Mutating a nanobody against a DUF4440 domain-containing protein

The surface that the nanobody covers combines a helical face near the target's N terminus with nearby strands and loops. The target is a DUF4440 domain-containing protein from Bacillales. All structures and binding effects described here are computed, and none has been measured.

Target sequence: MENESAALKKHLCQLEQMLLKPEIRSSPKEPEKLLADDFFEFGSSGVDEGGLNIRKMTLYDFKIHPLSENAVLPTFRVKDETRRQDTLRSSIWKFCDGRWQMFFHQGTLIKS

Starting nanobody sequence: EVQLVESGGGLVQAGGSLRLSCVASGIESDLLYWAWYRQPPGNERDWVATILVTTTKAADSVKGRFTVSRDNAKNTLYLQMNSLEPEDTATYYCWDELNSIWGQGTLVTVSS

Predicted starting complex, target first:
């Protein structure tokens, strides 16, 4: 039913936006609360800088693609205003033990 | 700051009923996703039931006996527990996935 899908889209969008917040990204433990135990990702940037990586990022064009009752593939764009870069993002979220958990994330850099 | 406060726990005989409440404060808009979990003595915290907007899911062990509902005007999540069994004895927690916030819990003891 479209109402359940719309509600799930809004909820997962909020979870993805939470993971982009600087206060969440600067904490080593806050992102883990939304991640699956076996979470993995492929990064879009070639460099992981030392120290605090506080970036201002805005999510847009959010869509979900249900894979099953308990697995969903969101796709969206992220504008990184700090690095002045845009990326295409995809994630796989699964519903397990009463919560939606991010199992996989991948970003792809968009040439400007 | 988001806070969750559970109430309604107590001692009840097997076959009895209880209604738990969880009041949310410090939110700017209605929580989309709420859940009840429980922790039996000496065991890990187990999922009980969730509500996403109006759609509910429940763990197999409580289906047909426990019903989750919400009252957005009061920012309150309910768990109606019927046909209680001694195995339902646990501390019951309210949980908000978006903010990763747990309540302090309310103890339910089911005597035979």
């Amino acid at each position: 039913m479209e109402n359940e899908s719309a509600a799930l889209k809004k909820h997962l969008c909020q979870l993805e936006q939470m993971l982009l917040k600087p206060e969440i990204r600067s904490s080593p433990k806050e992102p883990e609360k939304l991640l699956a135990d076996d979470f993995f990702e492929f990064g879009s940037s070639g460099v992981d800088e030392g120290g605090l990586n506080i970036r201002k990022m805005t999510l847009y064009d959010f869509k979900i693609h249900p894979l099953s009752e308990n697995a969903v593939l969101p796709t969206f764009r992220v504008k990184d205003e700090t690095r002045r870069q845009d990326t295409l993002r995809s994630s796989i979220w699964k519903f397990c033990d009463g919560r939606w958990q991010m199992f996989f994330h991948q970003g792809t850099l968009i040439k400007s | 700051e988001v806070q969750l406060v559970e109430s309604g726990g107590g001692l009840v005989q097997a076959g009895g009923s209880l209604r738990l409440s969880c009041v949310a404060s410090g939110i700017e808009s209605d929580l989309l996703y709420w859940a009840w979990y429980r922790q039996p003595p000496g065991n890990e915290r187990d999922w009980v039931a969730t509500i996403l907007v109006t759609t509910t899911k429940a763990a197999d062990s409580v289906k047909g006996r426990f019903t989750v509902s919400r009252d957005n005007a009061k920012n309150t999540l309910y768990l109606q527990m019927n046909s209680l069994e001694p195995e339902d004895t646990a501390t019951y927690y309210c949980w908000d996935e978006l903010n990763s916030i747990w309540g302090q819990g309310t103890l339910v003891t089911v005597s035979s």

Numbering is sequential along each chain, rather than following an antibody scheme. Mutated positions always belong to the binder. Each round modifies the current lead, initially the starting design, and is compared with it.

In round 1, the variant with E to D at position 97 and S to Q at position 100, both in CDR3, is predicted to preserve affinity. The shorter acid keeps its hydrogen bond to target H11 but loses target L15, R99 and W100. The glutamine adds target L34 to the serine's contact with target K33. Loss and gain may offset each other, and the starting design stays.

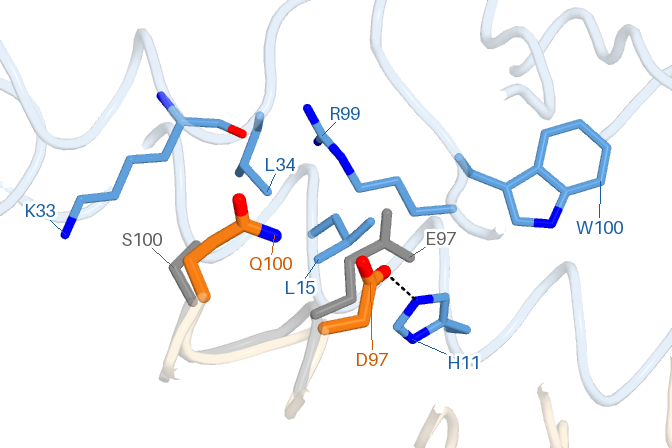
E to D at 97 and S to Q at 100 near target H11, K33 and W100, with old side chains gray, new ones orange and target residues blue. Dashes in these pictures mark polar contacts in a single prediction; the description keeps to bonds found in a majority of the models.

For round 2, the model suggests that T to A at position 55 in CDR2, with S to L at position 100, leaves affinity higher than before. Alanine still touches target E4, while leucine extends the contact with target K33 to M18, E30 and L34. Added nonpolar burial plausibly helps, although neither mutation is tested alone. This variant becomes the current lead.

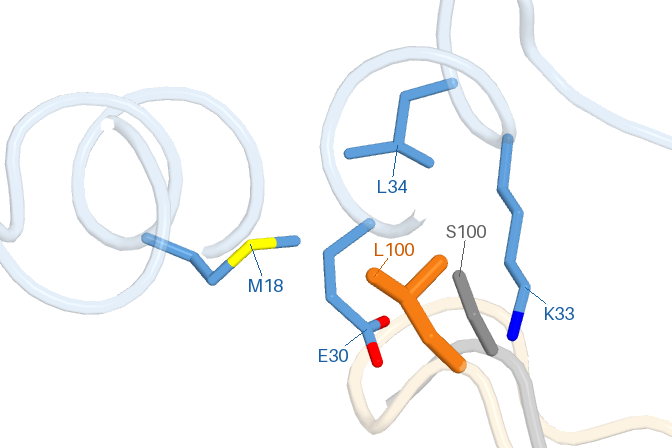
S to L at 100 beside target M18, E30, K33 and L34.

Round 3 combines D to Q at position 30 in CDR1, T to R at position 54 in CDR2 and A to N at position 55, which together are expected to leave the interaction about as it was. Position 30 stays off the target, the arginine only grazes target E2, and asparagine meets target E4 as alanine does. The current lead is retained.

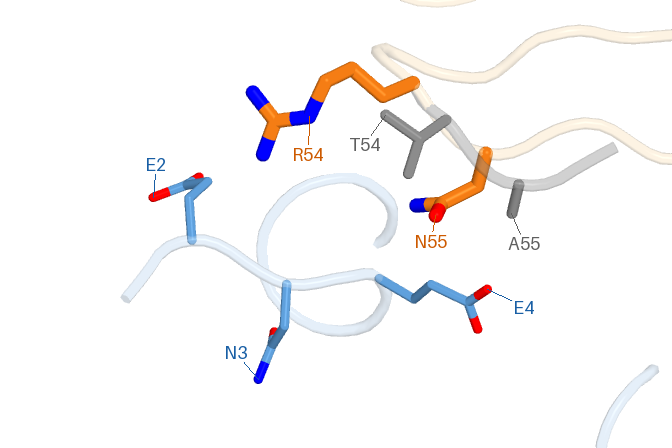
A to N at 55 and T to R at 54 near target E2, N3 and E4.

In round 4, K to R at position 57 in CDR2, E to L at position 97 and L to S at position 100 would, on this prediction, make binding much weaker. Arginine keeps the lysine's contacts with target N70 and F95 and adds a hydrogen bond to the target E69 backbone. However, leucine cannot form the glutamate's hydrogen bonds to target H11 and the W100 backbone, and serine merely brushes target E32. These CDR3 losses probably dominate.

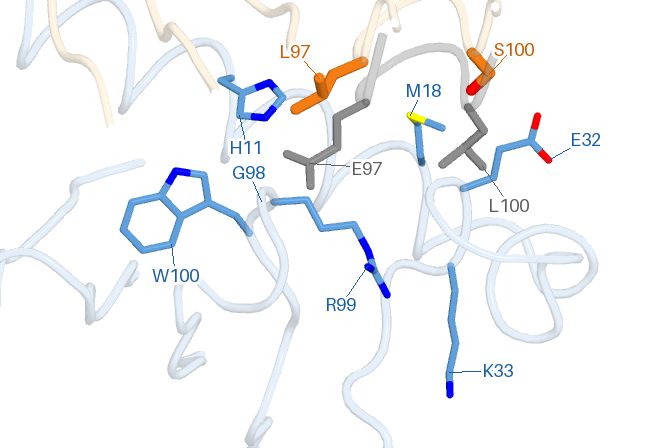
E to L at 97 and L to S at 100 near target H11, M18, K33 and W100.

The round 5 variant, T to D at position 50 and L to I at position 52 in CDR2, is predicted to lower affinity sharply. No reliable binding mode emerges, so only the old contacts offer clues. Threonine hydrogen-bonds to the target G98 backbone, where a charge may be costly to bury, and leucine rests against target A7, L8 and H11.

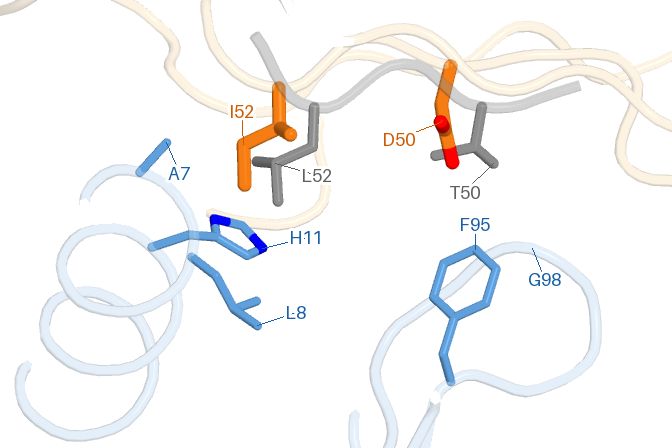
L to I at 52 and T to D at 50 near target A7, L8, H11 and G98.

For round 6, the model suggests that D to H at position 30, L to A at position 32 in CDR1 and E to D at position 97 leave affinity lower. Position 30 remains out of contact, and alanine gives up the leucine's hold on target K10 and H11. Aspartate keeps H11 and gains a salt bridge to target R99, but loses L15, L34 and W100. Since round 1 tolerates this aspartate, the missing leucine is the likelier cause.

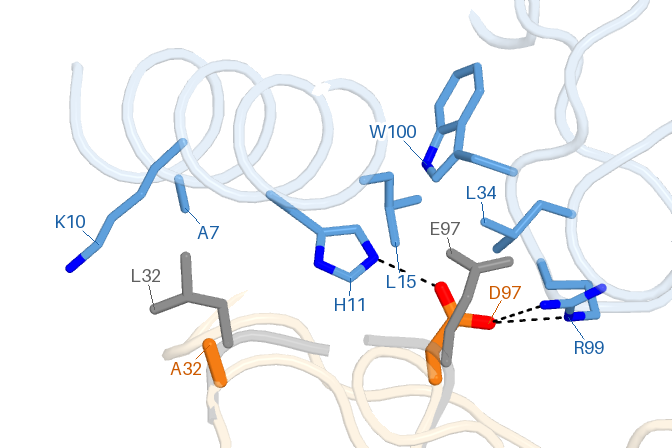
E to D at 97 and L to A at 32 near target K10, H11 and R99.

Round 7 brings L to S at position 52, A to D at position 55 and L to Q at position 100, a set expected to strengthen the interaction. Serine trades target A7, L8 and H11 for a hydrogen bond to target E4. Binder V53 and D55 also form backbone hydrogen bonds with E4, and binder Y33 picks up target L8. This polar network may outweigh both the like charges of D55 and E4 and the glutamine's faint contact with target K33 and L34. The variant becomes the current lead.

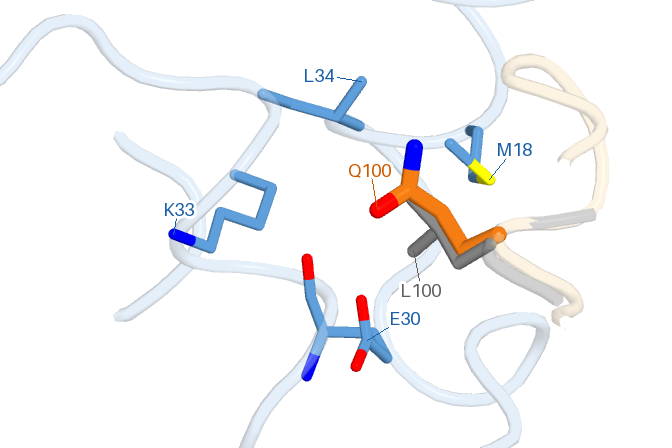
L to Q at 100 beside target M18, E30, K33 and L34.

In round 8, V to L at position 53 and Q to E at position 100 would make predicted binding much weaker. Leucine keeps the backbone bond to target E4 but shifts its packing from E4 to target E2, N3 and A7. Glutamate touches target K33 yet sits close to target E30. Repulsion there may contribute, though the contacts hardly explain so large a drop.

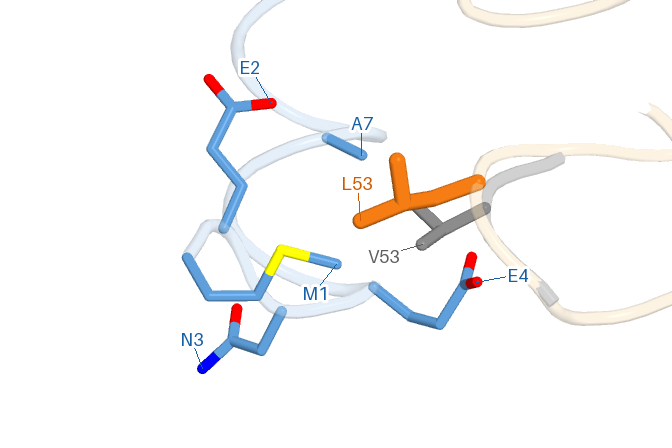
V to L at 53 beside target E2, N3, E4 and A7.

The round 9 variant carries Y to R at position 33 in CDR1, D to G at position 55 and I to L at position 101 in CDR3, and its computed affinity falls steeply. The model cannot place it with confidence. Arginine is presumably a poor substitute for a ring lying against target L8, H11 and W100, and glycine may loosen the loop at target E4. Position 101 has no stable contact to lose.

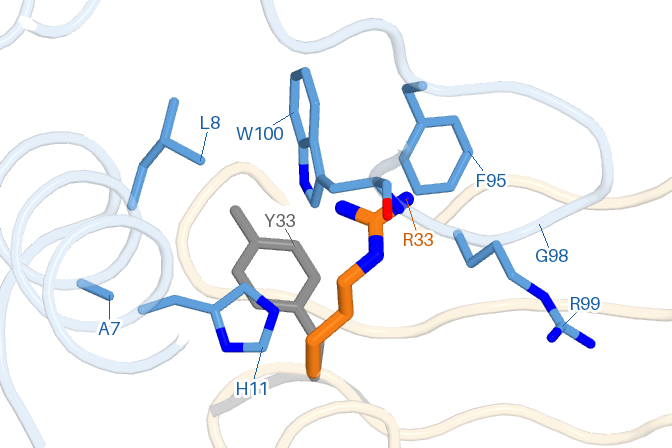
Y to R at 33, overlaid on the earlier design's pose, near target L8, H11 and W100.

For round 10, the model suggests that L to M at position 31 in CDR1, T to F at position 50 and E to L at position 97 leave affinity far lower. The binding mode is uncertain. Position 31 lies off the interface in the current lead, but phenylalanine may crowd target F95 and G98, and leucine again removes a hydrogen-bonding partner of target H11.

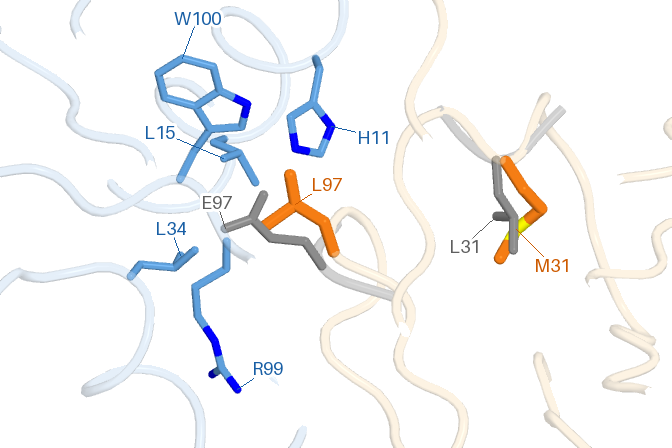
E to L at 97 and L to M at 31, overlaid on the earlier design's pose, near target H11, L15 and W100.

Round 11 combines Y to P at position 33, V to F at position 53 and E to G at position 97, which are expected to weaken the interaction greatly. No dependable complex results. Proline and glycine remove side chains that contact target H11 and W100, while phenylalanine may be too bulky beside target E4.

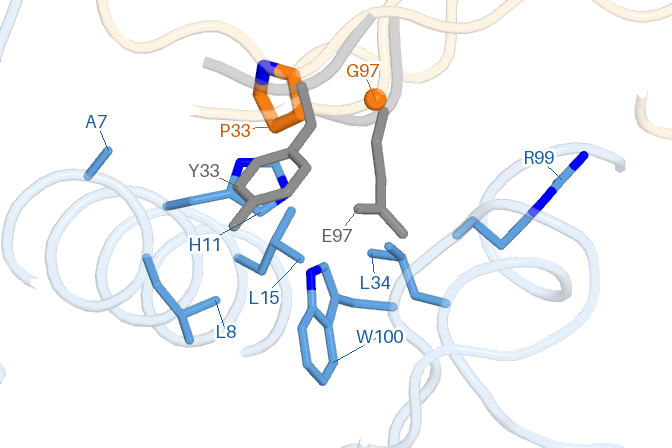
E to G at 97 and Y to P at 33, overlaid on the earlier design's pose, near target L8, H11 and W100.

In round 12, E to Y at position 97 and L to M at position 98 in CDR3 would, on this prediction, make binding far weaker. Docking is again unresolved. Tyrosine may not fit the glutamate's place between target H11 and W100, whereas methionine seems a milder replacement for a leucine touching only target Q14.

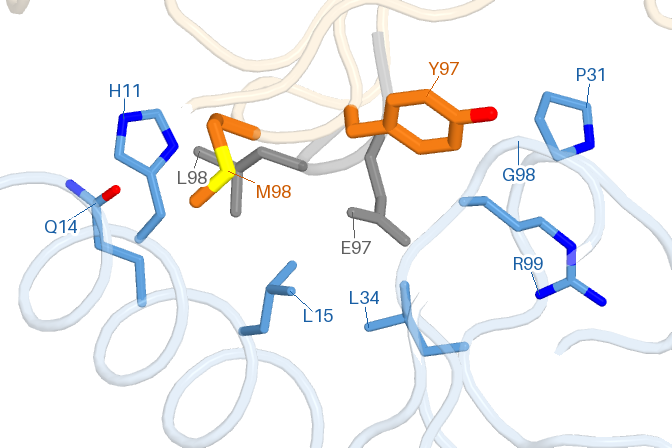
E to Y at 97 and L to M at 98 near target H11, Q14 and L15.

The round 13 variant, with L to I at position 32, S to H at position 52 and K to Y at position 57, is predicted to lower affinity severely. The old residues contact target K10 and H11, hydrogen-bond to target E4, and engage target N70 and F95, respectively. Without a trustworthy structure, the loss cannot be traced to any one of them.

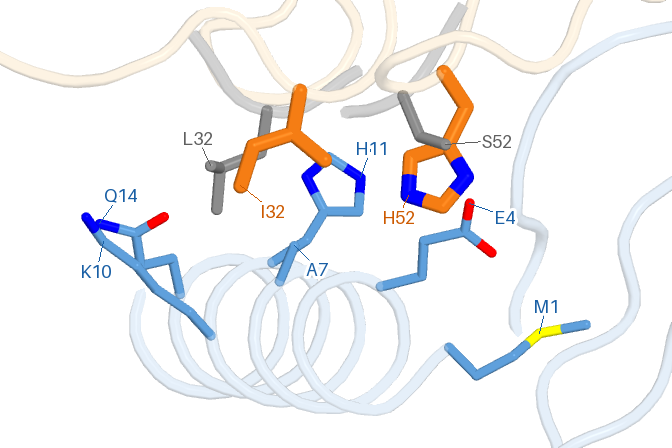
L to I at 32 and S to H at 52 near target E4, K10 and H11.

For round 14, the model suggests that L to I at position 31, E to D at position 97 and L to D at position 98 leave affinity higher. Position 31 remains away from the target. Binder D97 loses target L15, R99 and W100 but keeps H11, and position 98 leaves target Q14 to hydrogen-bond to H11 as well. Histidine can donate hydrogen bonds and carry positive charge, so paired carboxylates plausibly suit it. This variant becomes the current lead.

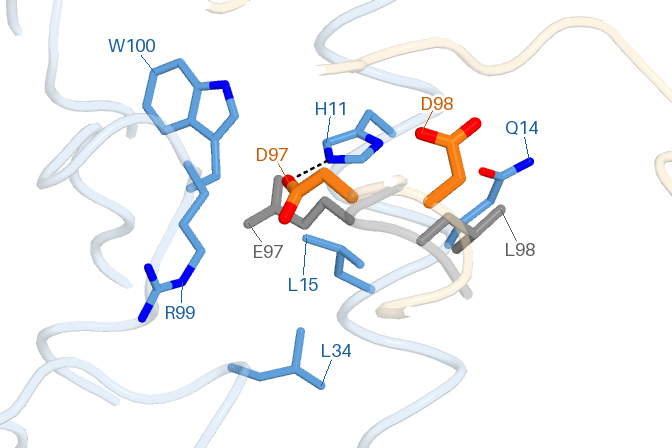
E to D at 97 and L to D at 98 near target H11, Q14 and W100.

Round 15 introduces V to R at position 53, K to V at position 57 and D to H at position 98, together expected to weaken the interaction greatly. Arginine gains a salt bridge to target E2 but abandons E4 and approaches the positive target K10. Valine keeps target F95 without the bond to N70, and histidine exchanges target H11 for Q14. The new interactions apparently cannot replace the old.

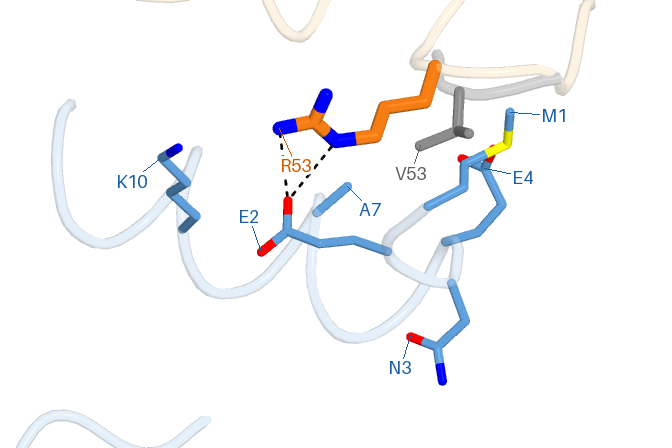
V to R at 53 near target E2, E4, A7 and K10.

In round 16, D to T at position 55, D to S at position 97 and D to L at position 98 would make predicted binding weaker. Threonine removes the like-charge pairing with target E4 and adds a hydrogen bond to it. Serine still bonds to target H11 but no longer packs against it, and leucine returns to target Q14. The thinner contact with H11 probably outweighs any gain at E4.

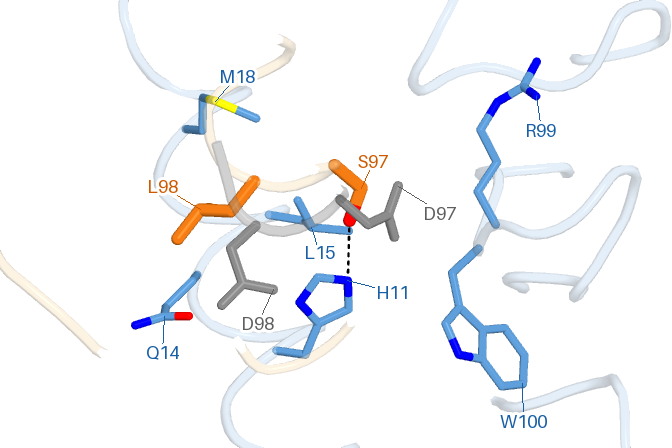
D to L at 98 and D to S at 97 near target H11, Q14 and L15.

The best design overall is that of round 14, predicted to bind far better than the start and with a confidently modelled interface. It differs from the start in carrying I31, S52, D55, D97, D98 and Q100.

Final nanobody sequence: EVQLVESGGGLVQAGGSLRLSCVASGIESDILYWAWYRQPPGNERDWVATISVTDTKAADSVKGRFTVSRDNAKNTLYLQMNSLEPEDTATYYCWDDDNQIWGQGTLVTVSS

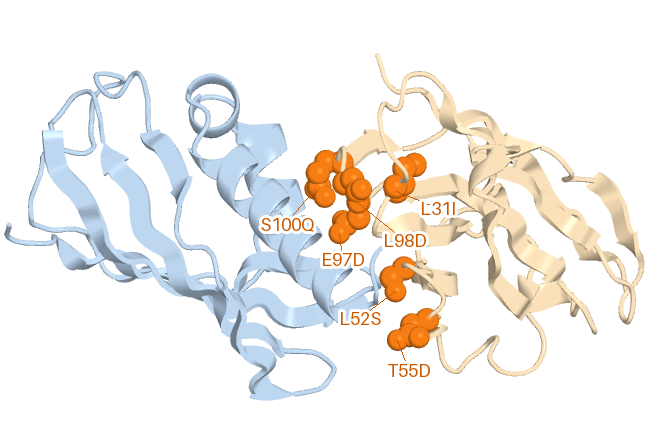
The final complex, with the target pale blue, the binder pale orange and side chains that differ from the start as orange spheres.

The predictions favor a binder that surrounds target H11, with acids at positions 97 and 98 and with L32 and Y33 packed alongside. At target E4 they favor a small hydrogen-bonding residue at binder position 52 and backbone bonds from positions 53 to 55, where valine is retained at 53 and several side chains are tolerated at 55. Binder T50 and K57, with framework Y37 and W47, cover target N70, F95, D97 and G98. Binder position 100 accepts leucine or glutamine near target M18 and L34.

The changes to avoid are those that accompany predicted losses: removing the acid at binder position 97, replacing L32, Y33, T50 or K57, enlarging V53, or placing an acid at position 100 near target E30. Because every round combines mutations, these preferences remain inferences about individual positions.